# A helical minibinder at the surface of a bacterial mRNA interferase

The starting design was a 74-residue minibinder that rested mainly through its second and fourth helices on its target, a bacterial mRNA interferase.

Target sequence: MNVGDIYWVNLAPTLGDEIKKTRPVVILNGGHSKHLKLAIVVPVTTWNPNWEGNPFFVCLEPSVSNALQKKSAIDCYQLRSLSHQRFLEKLGQINSAELDAVKKAVALILDIDPEHCT

Starting design: GGEEDEEEFKEPIFAEDFELFLEEIDEIYGELSDDVRRKYRRLKREYEKNKNNLRIARRIQAKIVLIMLMVFSQ

Here is the predicted structure of the unmutated complex.
């Protein structure tokens, strides 16, 4: 499980429950880390044309590498921690330009603070 | 369709995961820098105060998650 990998995840409400809904996520914390065992991810959703030009929705075109079936978006607003128990199967990976765009977008979440809580 | 895509990542699905994440941070608290510890304490207090307001809670969760991503991504 590496940074930039796309995995199918189980969205069951309770950890360890039967698989009911699955969705793709992009891994942001990969490799060797003995400090944090939960994954940090951003979800992949269907592209919405209203997101054109919005840096918090990174466009993903279907490709052999990402194995996506339709034009999609990485929703950087939904940065989350997920248990490894939710992870099912690797779907593919995003490219370096897409990963760089995601890293820039999530970093802005900390810096966007006109009133600290809007 | 995709109308429900954002709804699938709503708080009930991830509350258990996030609480486990907080426990992991607490286990390594002493290894964090003073600056990171201050930010974490403040955000954790804000989370506890607001965790019944899903929009506010999710923003605070994202900030805590991102701080830890930056700490451990060197």
């Amino acid at each position: 499980m590496n940074v930039g990998d796309i995995y199918w995840v189980n969205l069951a409400p309770t950890l360890g429950d039967e698989i009911k809904k699955t969705r793709p996520v992009v891994i942001l914390n990969g490799g060797h880390s003995k400090h944090l065992k939960l994954a940090i991810v951003v979800p992949v959703t269907t592209w919405n044309p209203n997101w054109e030009g919005n840096p918090f929705f990174v466009c993903l075109e279907p490709s052999v590498s990402n194995a996506l079936q339709k034009k999609s978006a990485i929703d950087c607003y939904q940065l989350r921690s997920l248990s490894h128990q939710r992870f099912l199967e690797k779907l593919g990976q995003i490219n370096s330009a897409e990963l760089d765009a995601v890293k820039k977008a999530v970093a802005l979440i900390l810096d966007i603070d006109p009133e600290h809580c809007t | 369709g995709g109308e429900e895509d954002e709804e699938e990542f709503k708080e009930p699905i991830f509350a258990e995961d996030f609480e486990l994440f907080l426990e992991e941070i607490d286990e390594i608290y002493g290894e964090l820098s003073d600056d990171v510890r201050r930010k974490y304490r403040r955000l954790k207090r804000e989370y506890e105060k607001n965790k019944n307001n899903l929009r506010i809670a999710r923003r605070i969760q994202a900030k805590i998650v991102l701080i830890m991503l930056m700490v451990f991504s060197q």

Residues belong to the binder unless marked as the target's. On helix 2, D17 formed a salt bridge with target R86, while F21 and E24 lay against the target loop around L36. Helix 4 set V65, L66 and L69 on a hydrophobic surface that included target I40, L79 and L110. In the loop before helix 2, F9 and F14 met target L11 and R80.

All structures and binding outcomes described here came from computation, and none was measured. Each mutant was compared with the reference, the best design up to that point.

## 1. E8→W and D17→S

E8, on helix 1, only grazed target K21 and R23. D17 paired with target R86, touched target L82 and hydrogen-bonded to the backbone of target S83. The mutant underperformed the starting design by a wide margin in silico and yielded no reliable pose. Serine lacks aspartate's charge, a plausible cause, although the bulky tryptophan may have contributed.

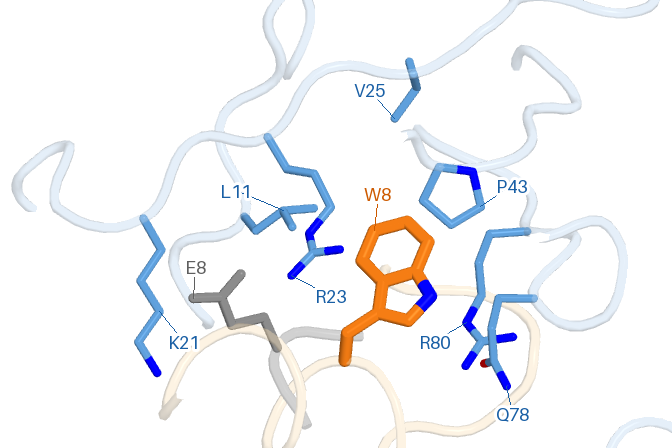
E8→W near target K21 and R23, with the old side chain in gray, the new one in orange and target residues in blue. Dashes in these pictures mark polar contacts in a single prediction; the text counts only contacts that most of the models share.

## 2. G1→L and D17→R

The N-terminal G1 made only glancing contact with target T46, whereas D17 held the salt bridge to target R86. The modelled interaction became far weaker, and the binder could not be placed with confidence. Arginine would face a positive target residue with another positive charge, probably turning attraction into repulsion.

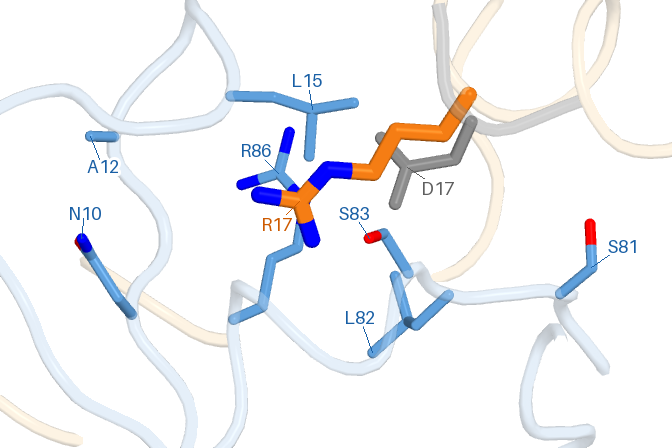
D17→R near target S83 and R86, with the mutant laid onto the reference pose.

## 3. E16→L and F21→W

On helix 2, E16 hydrogen-bonded to the backbone of target L15, and F21 nestled among target L36, L38 and S81. In silico, this mutant fell far below the reference. No dependable pose emerged, so either a lost hydrogen bond or an oversized ring could have been responsible.

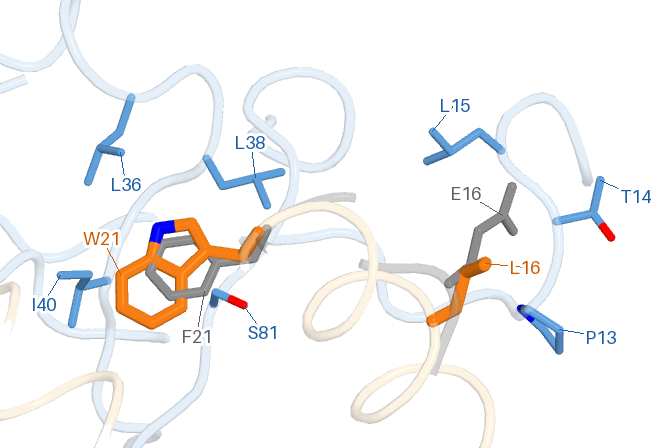
F21→W and E16→L, with target L15, L36, L38 and S81.

## 4. F14→L and E24→N

The loop residue F14 lay against target L11, R80 and L82. E24 ran along target L36, K37 and L38, bonding to the lysine's backbone. The mutant outperformed the starting design in silico and became the reference.

L14 kept only a light touch on target R80, but N24 hydrogen-bonded to the backbones of target H35 and K37. Elsewhere, E27 gained a salt bridge to target K37 and R59 reached target Y77. An amide can both donate and accept hydrogen bonds, which may suit exposed backbone, although the two mutations were not separated.

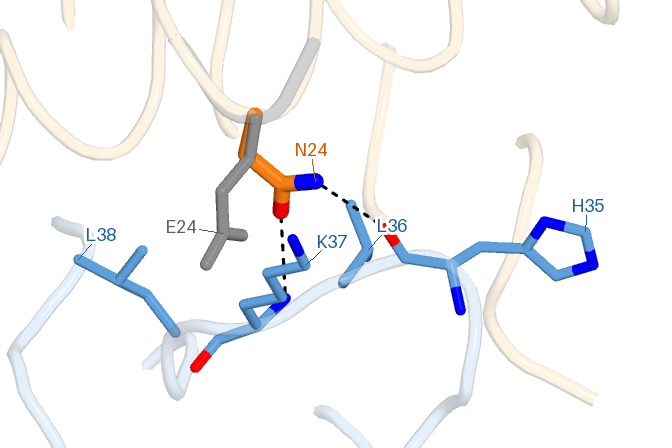
E24→N beside the target loop from H35 to L38.

## 5. L66→A and F72→E

On helix 4, L66 contacted target L79, V106 and L110, while F72 leaned on target H35 and L36. The modelled interaction grew stronger, and both mutations were carried into the new reference.

A66 retained contact with target L110. E72 hydrogen-bonded to target S33 and stayed against target L36, which M68 now touched too. A smaller residue may have let the helix settle better, or glutamate may have suited the polar edge of the site.

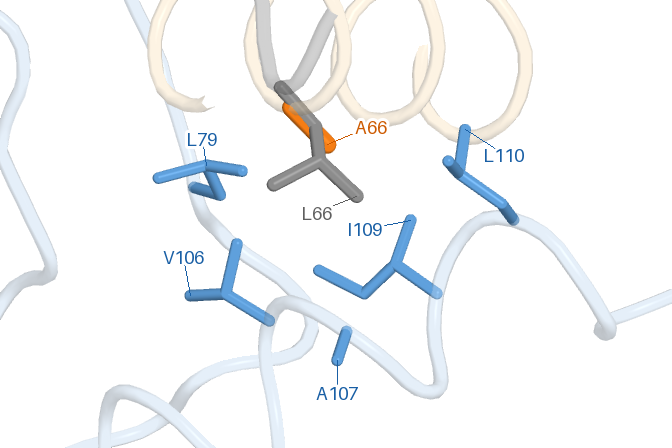
L66→A facing target L79, V106 and L110.

## 6. F21→W and I67→L

F21 sat among target L36, L38, I40 and S81, and I67 on helix 4 touched target L110. This pair underperformed heavily in silico. The pose shifted: W21 found a hydrogen bond to target H32, but N24 lost its backbone bonds and L67 scarcely reached target L110. The larger ring probably pushed helix 2 out of register with the target loop.

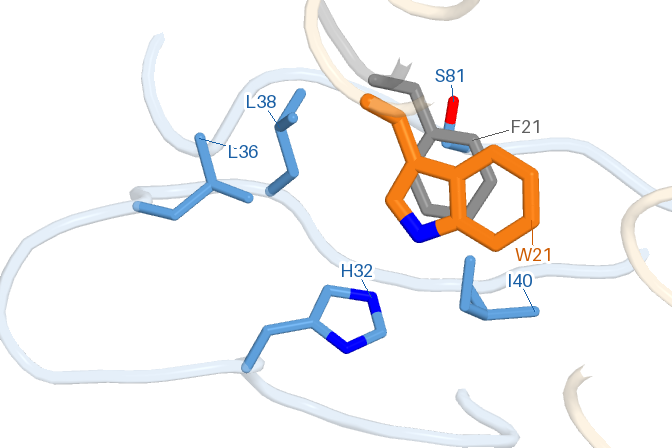
F21→W among target H32, L36, L38, I40 and S81.

## 7. P12→D and V65→L

The loop residue P12 had no persistent partner, while V65 on helix 4 fitted against target I40, L79 and R80. The result was a weaker modelled interaction. D12 stayed free and L65 additionally reached target S81, but the binder moved, separating F21 from target L36 and breaking the bond from N24 to target H35. Leucine may have been too long for this site, although removing proline could also have altered the loop.

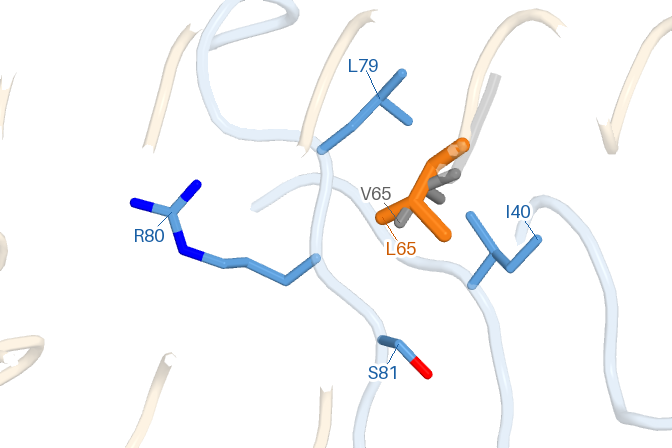
V65→L against target I40, L79, R80 and S81.

## 8. E27→M and E31→I

Both glutamates of this pair lay on helix 2, with E27 bridging to target K37 and E31 hydrogen-bonding to target H35. The mutant underperformed in silico. M27 found no lasting contact, and I31 merely rested against target H35. Nonpolar contact apparently did not repay the loss of polar pairing along this edge.

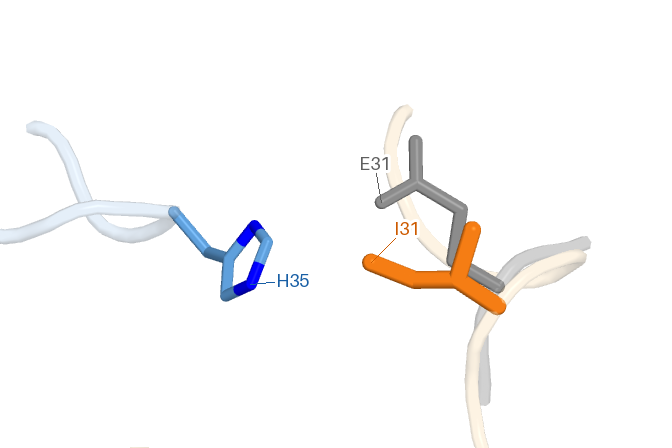
E31→I beside target H35.

## 9. L14→Q and E72→M

In the reference, L14 touched target R86, and E72 bonded to target S33 beside target L36. The modelled interaction was essentially unchanged, and neither mutation was kept. Q14 hydrogen-bonded to target R80 and the backbone of target L11, while M72 lay on target N29 and L36. These gains may have been offset by the loss of hydrogen bonds to target S33 and H35.

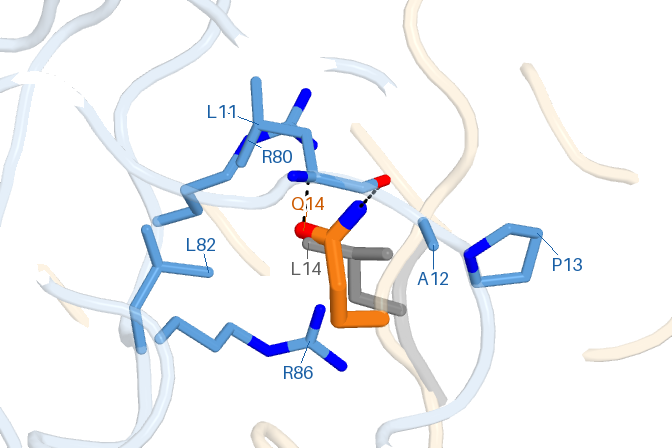
L14→Q among target L11, R80, L82 and R86.

## 10. D17→Y and E72→W

Aromatic rings replaced D17, which engaged target L82, S83 and R86, and E72, which met target S33 and L36. A large drop followed in silico, with no trustworthy pose. Serine, arginine and tyrosine at position 17 had now all accompanied this result. Each came with another mutation, but the pattern suggested a need for the short, negatively charged side chain.

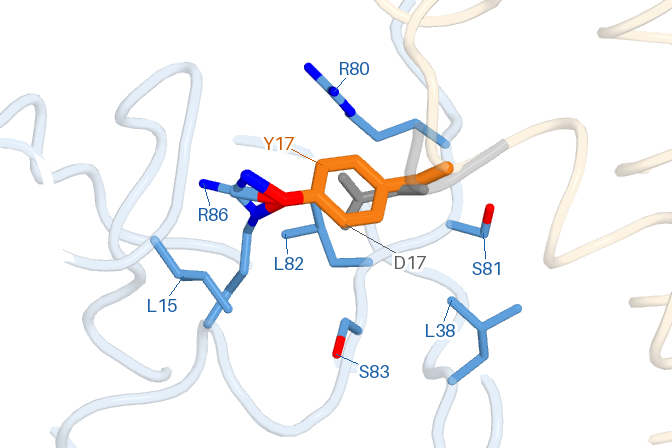
D17→Y near target L82, S83 and R86.

## 11. F21→W and R59→W

F21 occupied its niche by target L36, L38, I40 and S81, while R59 on helix 4 had no stable contact in this reference. The modelled interaction weakened sharply. In a shifted pose, W21 kept only target L36, and W59 brushed target Y77, L79 and I109. N24 again lost its backbone bonds, pointing to the bulk of W21 as the common cause.

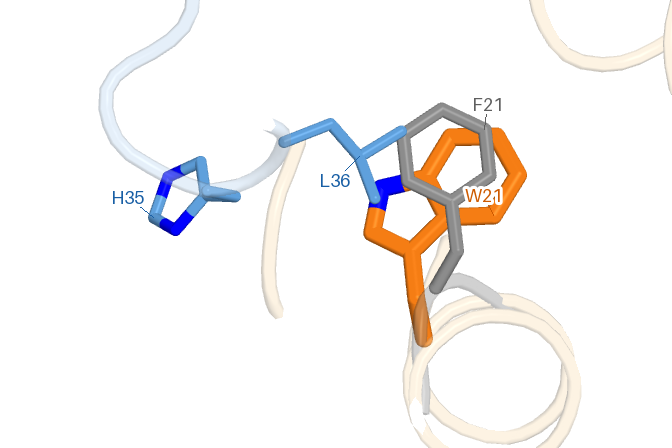
F21→W near target H35 and L36, with the reference binder laid onto the new pose.

## 12. L14→F and A62→K

L14 rested on target R86, and the small A62 on helix 4 lay just within reach of target Y77, L79 and I109. In silico, the mutant underperformed. F14 recovered its original contacts, and K62 bonded to the backbone of target Y77. A long, charged side chain may have been costly beside that largely hydrophobic patch, but the return of phenylalanine could also have mattered.

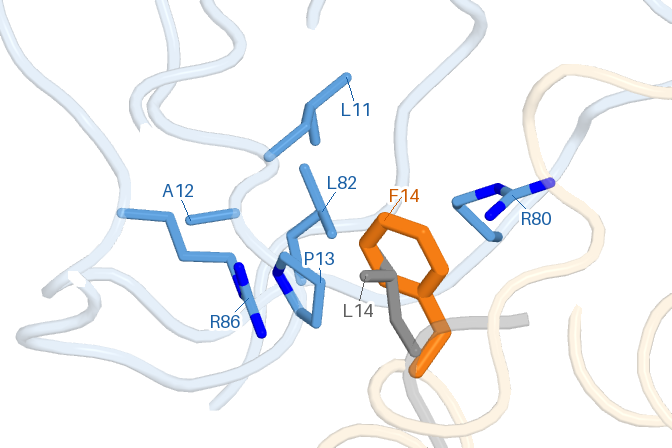
L14→F among target L11, R80 and L82.

## 13. F9→M and P12→D

F9 touched target R23, P43 and Q78 and bonded through its backbone to target R80, whereas P12 lacked a regular partner. The mutant ran about level with the reference in silico and was not retained. Neither new residue held a contact, although R58 gained one with target R80. The F9 ring thus seemed dispensable, and the tolerance of D12 made V65→L the likelier liability in mutant 7.

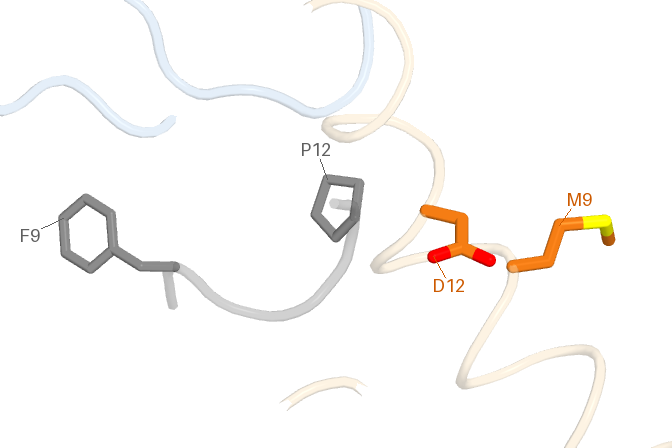
F9→M and P12→D, with the reference binder laid onto the new pose and no target residue close enough to draw.

## 14. N24→S and K63→R

N24 bonded to the backbones of target H35 and K37. On helix 4, K63 touched target L110 and bonded to the backbone of target I112. The modelled interaction got weaker. S24 kept only a contact with target L36, while R63 bonded to the backbones of target I112 and D113 but left target L110. Serine was probably too short to span the loop, although arginine may have shared the cost.

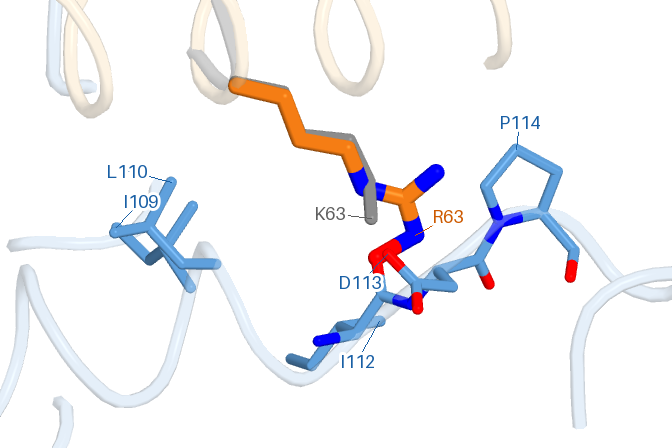
K63→R near target L110, I112, D113 and P114.

## 15. D5→E and E72→M

D5 on helix 1 had no sustained contact in the reference, and E72 hydrogen-bonded to target S33. Performance in silico hardly moved, so the reference stood. E5 remained unengaged, and M72 lay against target H35 and L36. As in mutant 9, position 72 seemed able to trade a hydrogen bond for nonpolar contact.

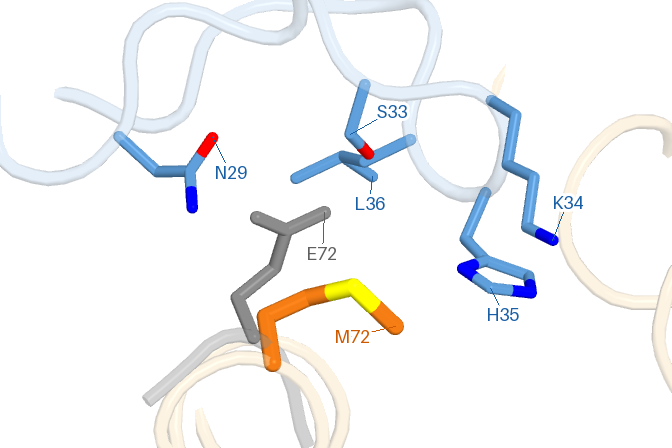
E72→M beside target S33, H35 and L36.

## 16. D5→E and N24→E

The unengaged D5 was lengthened again, now alongside a reversion of N24, the backbone partner of target H35 and K37. This combination underperformed in silico. E24 bonded instead to the backbones of target K37 and L38, and E27 lost its salt bridge to target K37. Because E5 still touched nothing consistently and had been tolerated before, position 24 was the probable cause.

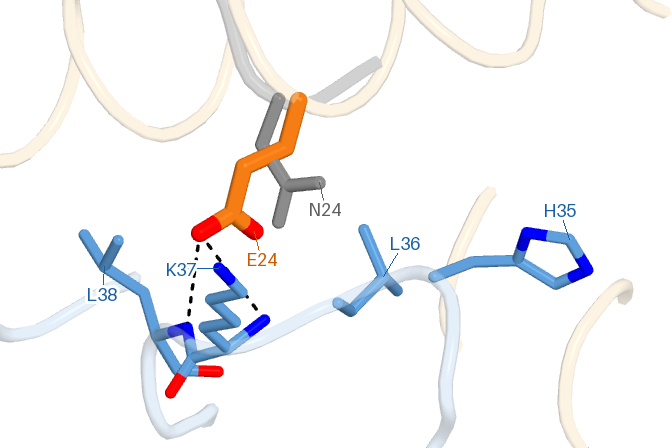
N24→E along target H35, L36, K37 and L38.

## 17. E16→L and E72→D

E16 had no steady partner in this reference, while E72 met target S33 and L36. The modelled interaction stayed about the same, and the reference was kept. L16 skimmed target P13, and the shorter D72 preserved the hydrogen bond to target S33. Both positions appeared permissive, which further implicated W21 in mutant 3.

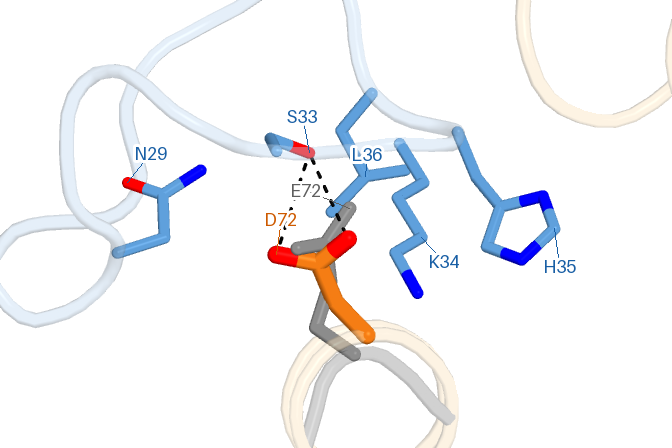
E72→D beside target S33 and L36.

## 18. N24→E and A62→K

N24 held the backbone of target H35 and K37, and A62 sat lightly by target Y77, L79 and I109. Changing both left the mutant far behind in silico. E24 again bonded to the backbones of target K37 and L38, the E27 salt bridge disappeared, and K62 reached the backbone of target Y77. Each mutation had featured in a smaller loss, suggesting that their penalties accumulated.

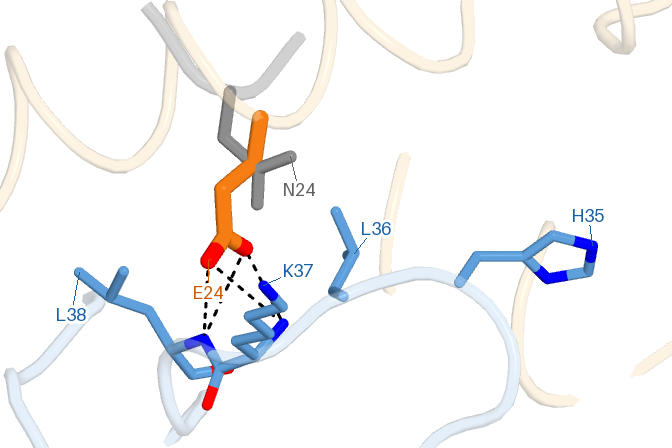
N24→E against the target loop from H35 to L38.

## 19. L14→N and Q61→M

L14 touched target R86, while Q61 on helix 4 made marginal contact with target L79, R80 and S81. The mutant outperformed the reference in silico, and both mutations were kept.

N14 hydrogen-bonded to target R80 and lay against target L82, whereas M61 had no lasting contact. F9 gained contact with target R80 and R59 with target P114, while A66 left target L110. The compact amide may have suited this arginine-flanked site. However, Q14 had also bonded to target R80 without a net gain, so the contacts did not fully explain the result.

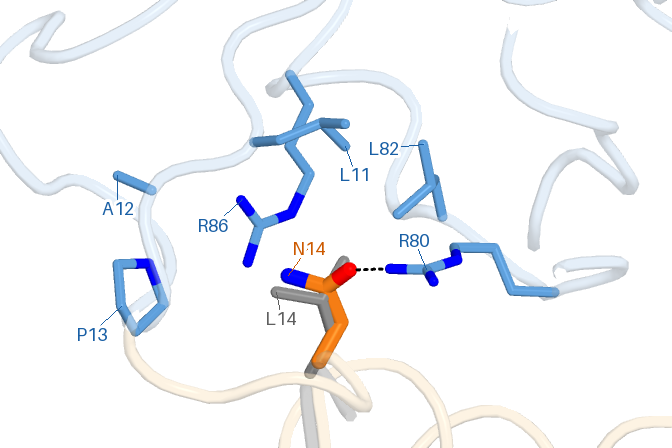
L14→N among target R80, L82 and R86.

## What the predictions favored

Mutant 19 was the best design overall and far outperformed the start in silico. It carried F14→N, E24→N, Q61→M, L66→A and F72→E.

Final design: GGEEDEEEFKEPINAEDFELFLENIDEIYGELSDDVRRKYRRLKREYEKNKNNLRIARRIMAKIVAIMLMVESQ

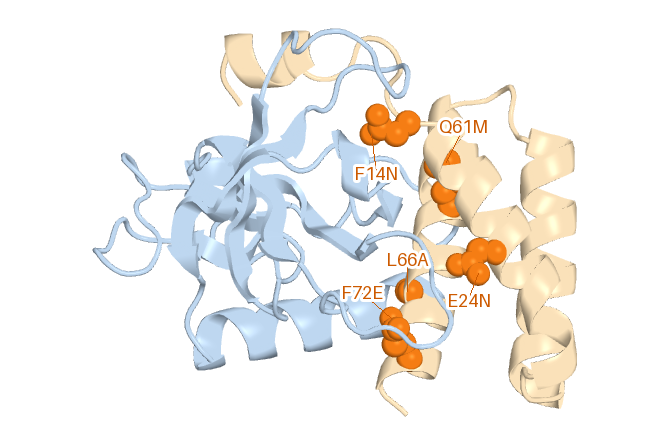
The final complex, with the target in pale blue, the binder in pale orange and side chains that differ from the start as orange spheres.

Because mutations came in pairs, preferences at single positions remained inferences. The clearest lay on helix 2, where the predictions favored aspartate at 17 facing target S83 and R86, phenylalanine at 21 against target L36 and I40, and asparagine at 24 on the backbone of target H35 and K37. Glutamates at 27 and 31 supplied polar partners for the same target loop.

On helix 4, the favored arrangement was compact: alanine at 62 and 66 and valine at 65 faced the hydrophobic surface around target L79, while K63 bonded to backbone near target I112. A small polar residue at 14 fitted beside target R80. Position 72 accepted glutamate, aspartate or methionine, and positions 5, 9, 12 and 16 also tolerated change.

The predictions disfavored replacing D17, enlarging F21 to tryptophan, exchanging N24 for serine or glutamate, making 27 and 31 hydrophobic together, and placing longer side chains at 62 or 65, even where those side chains made new contacts.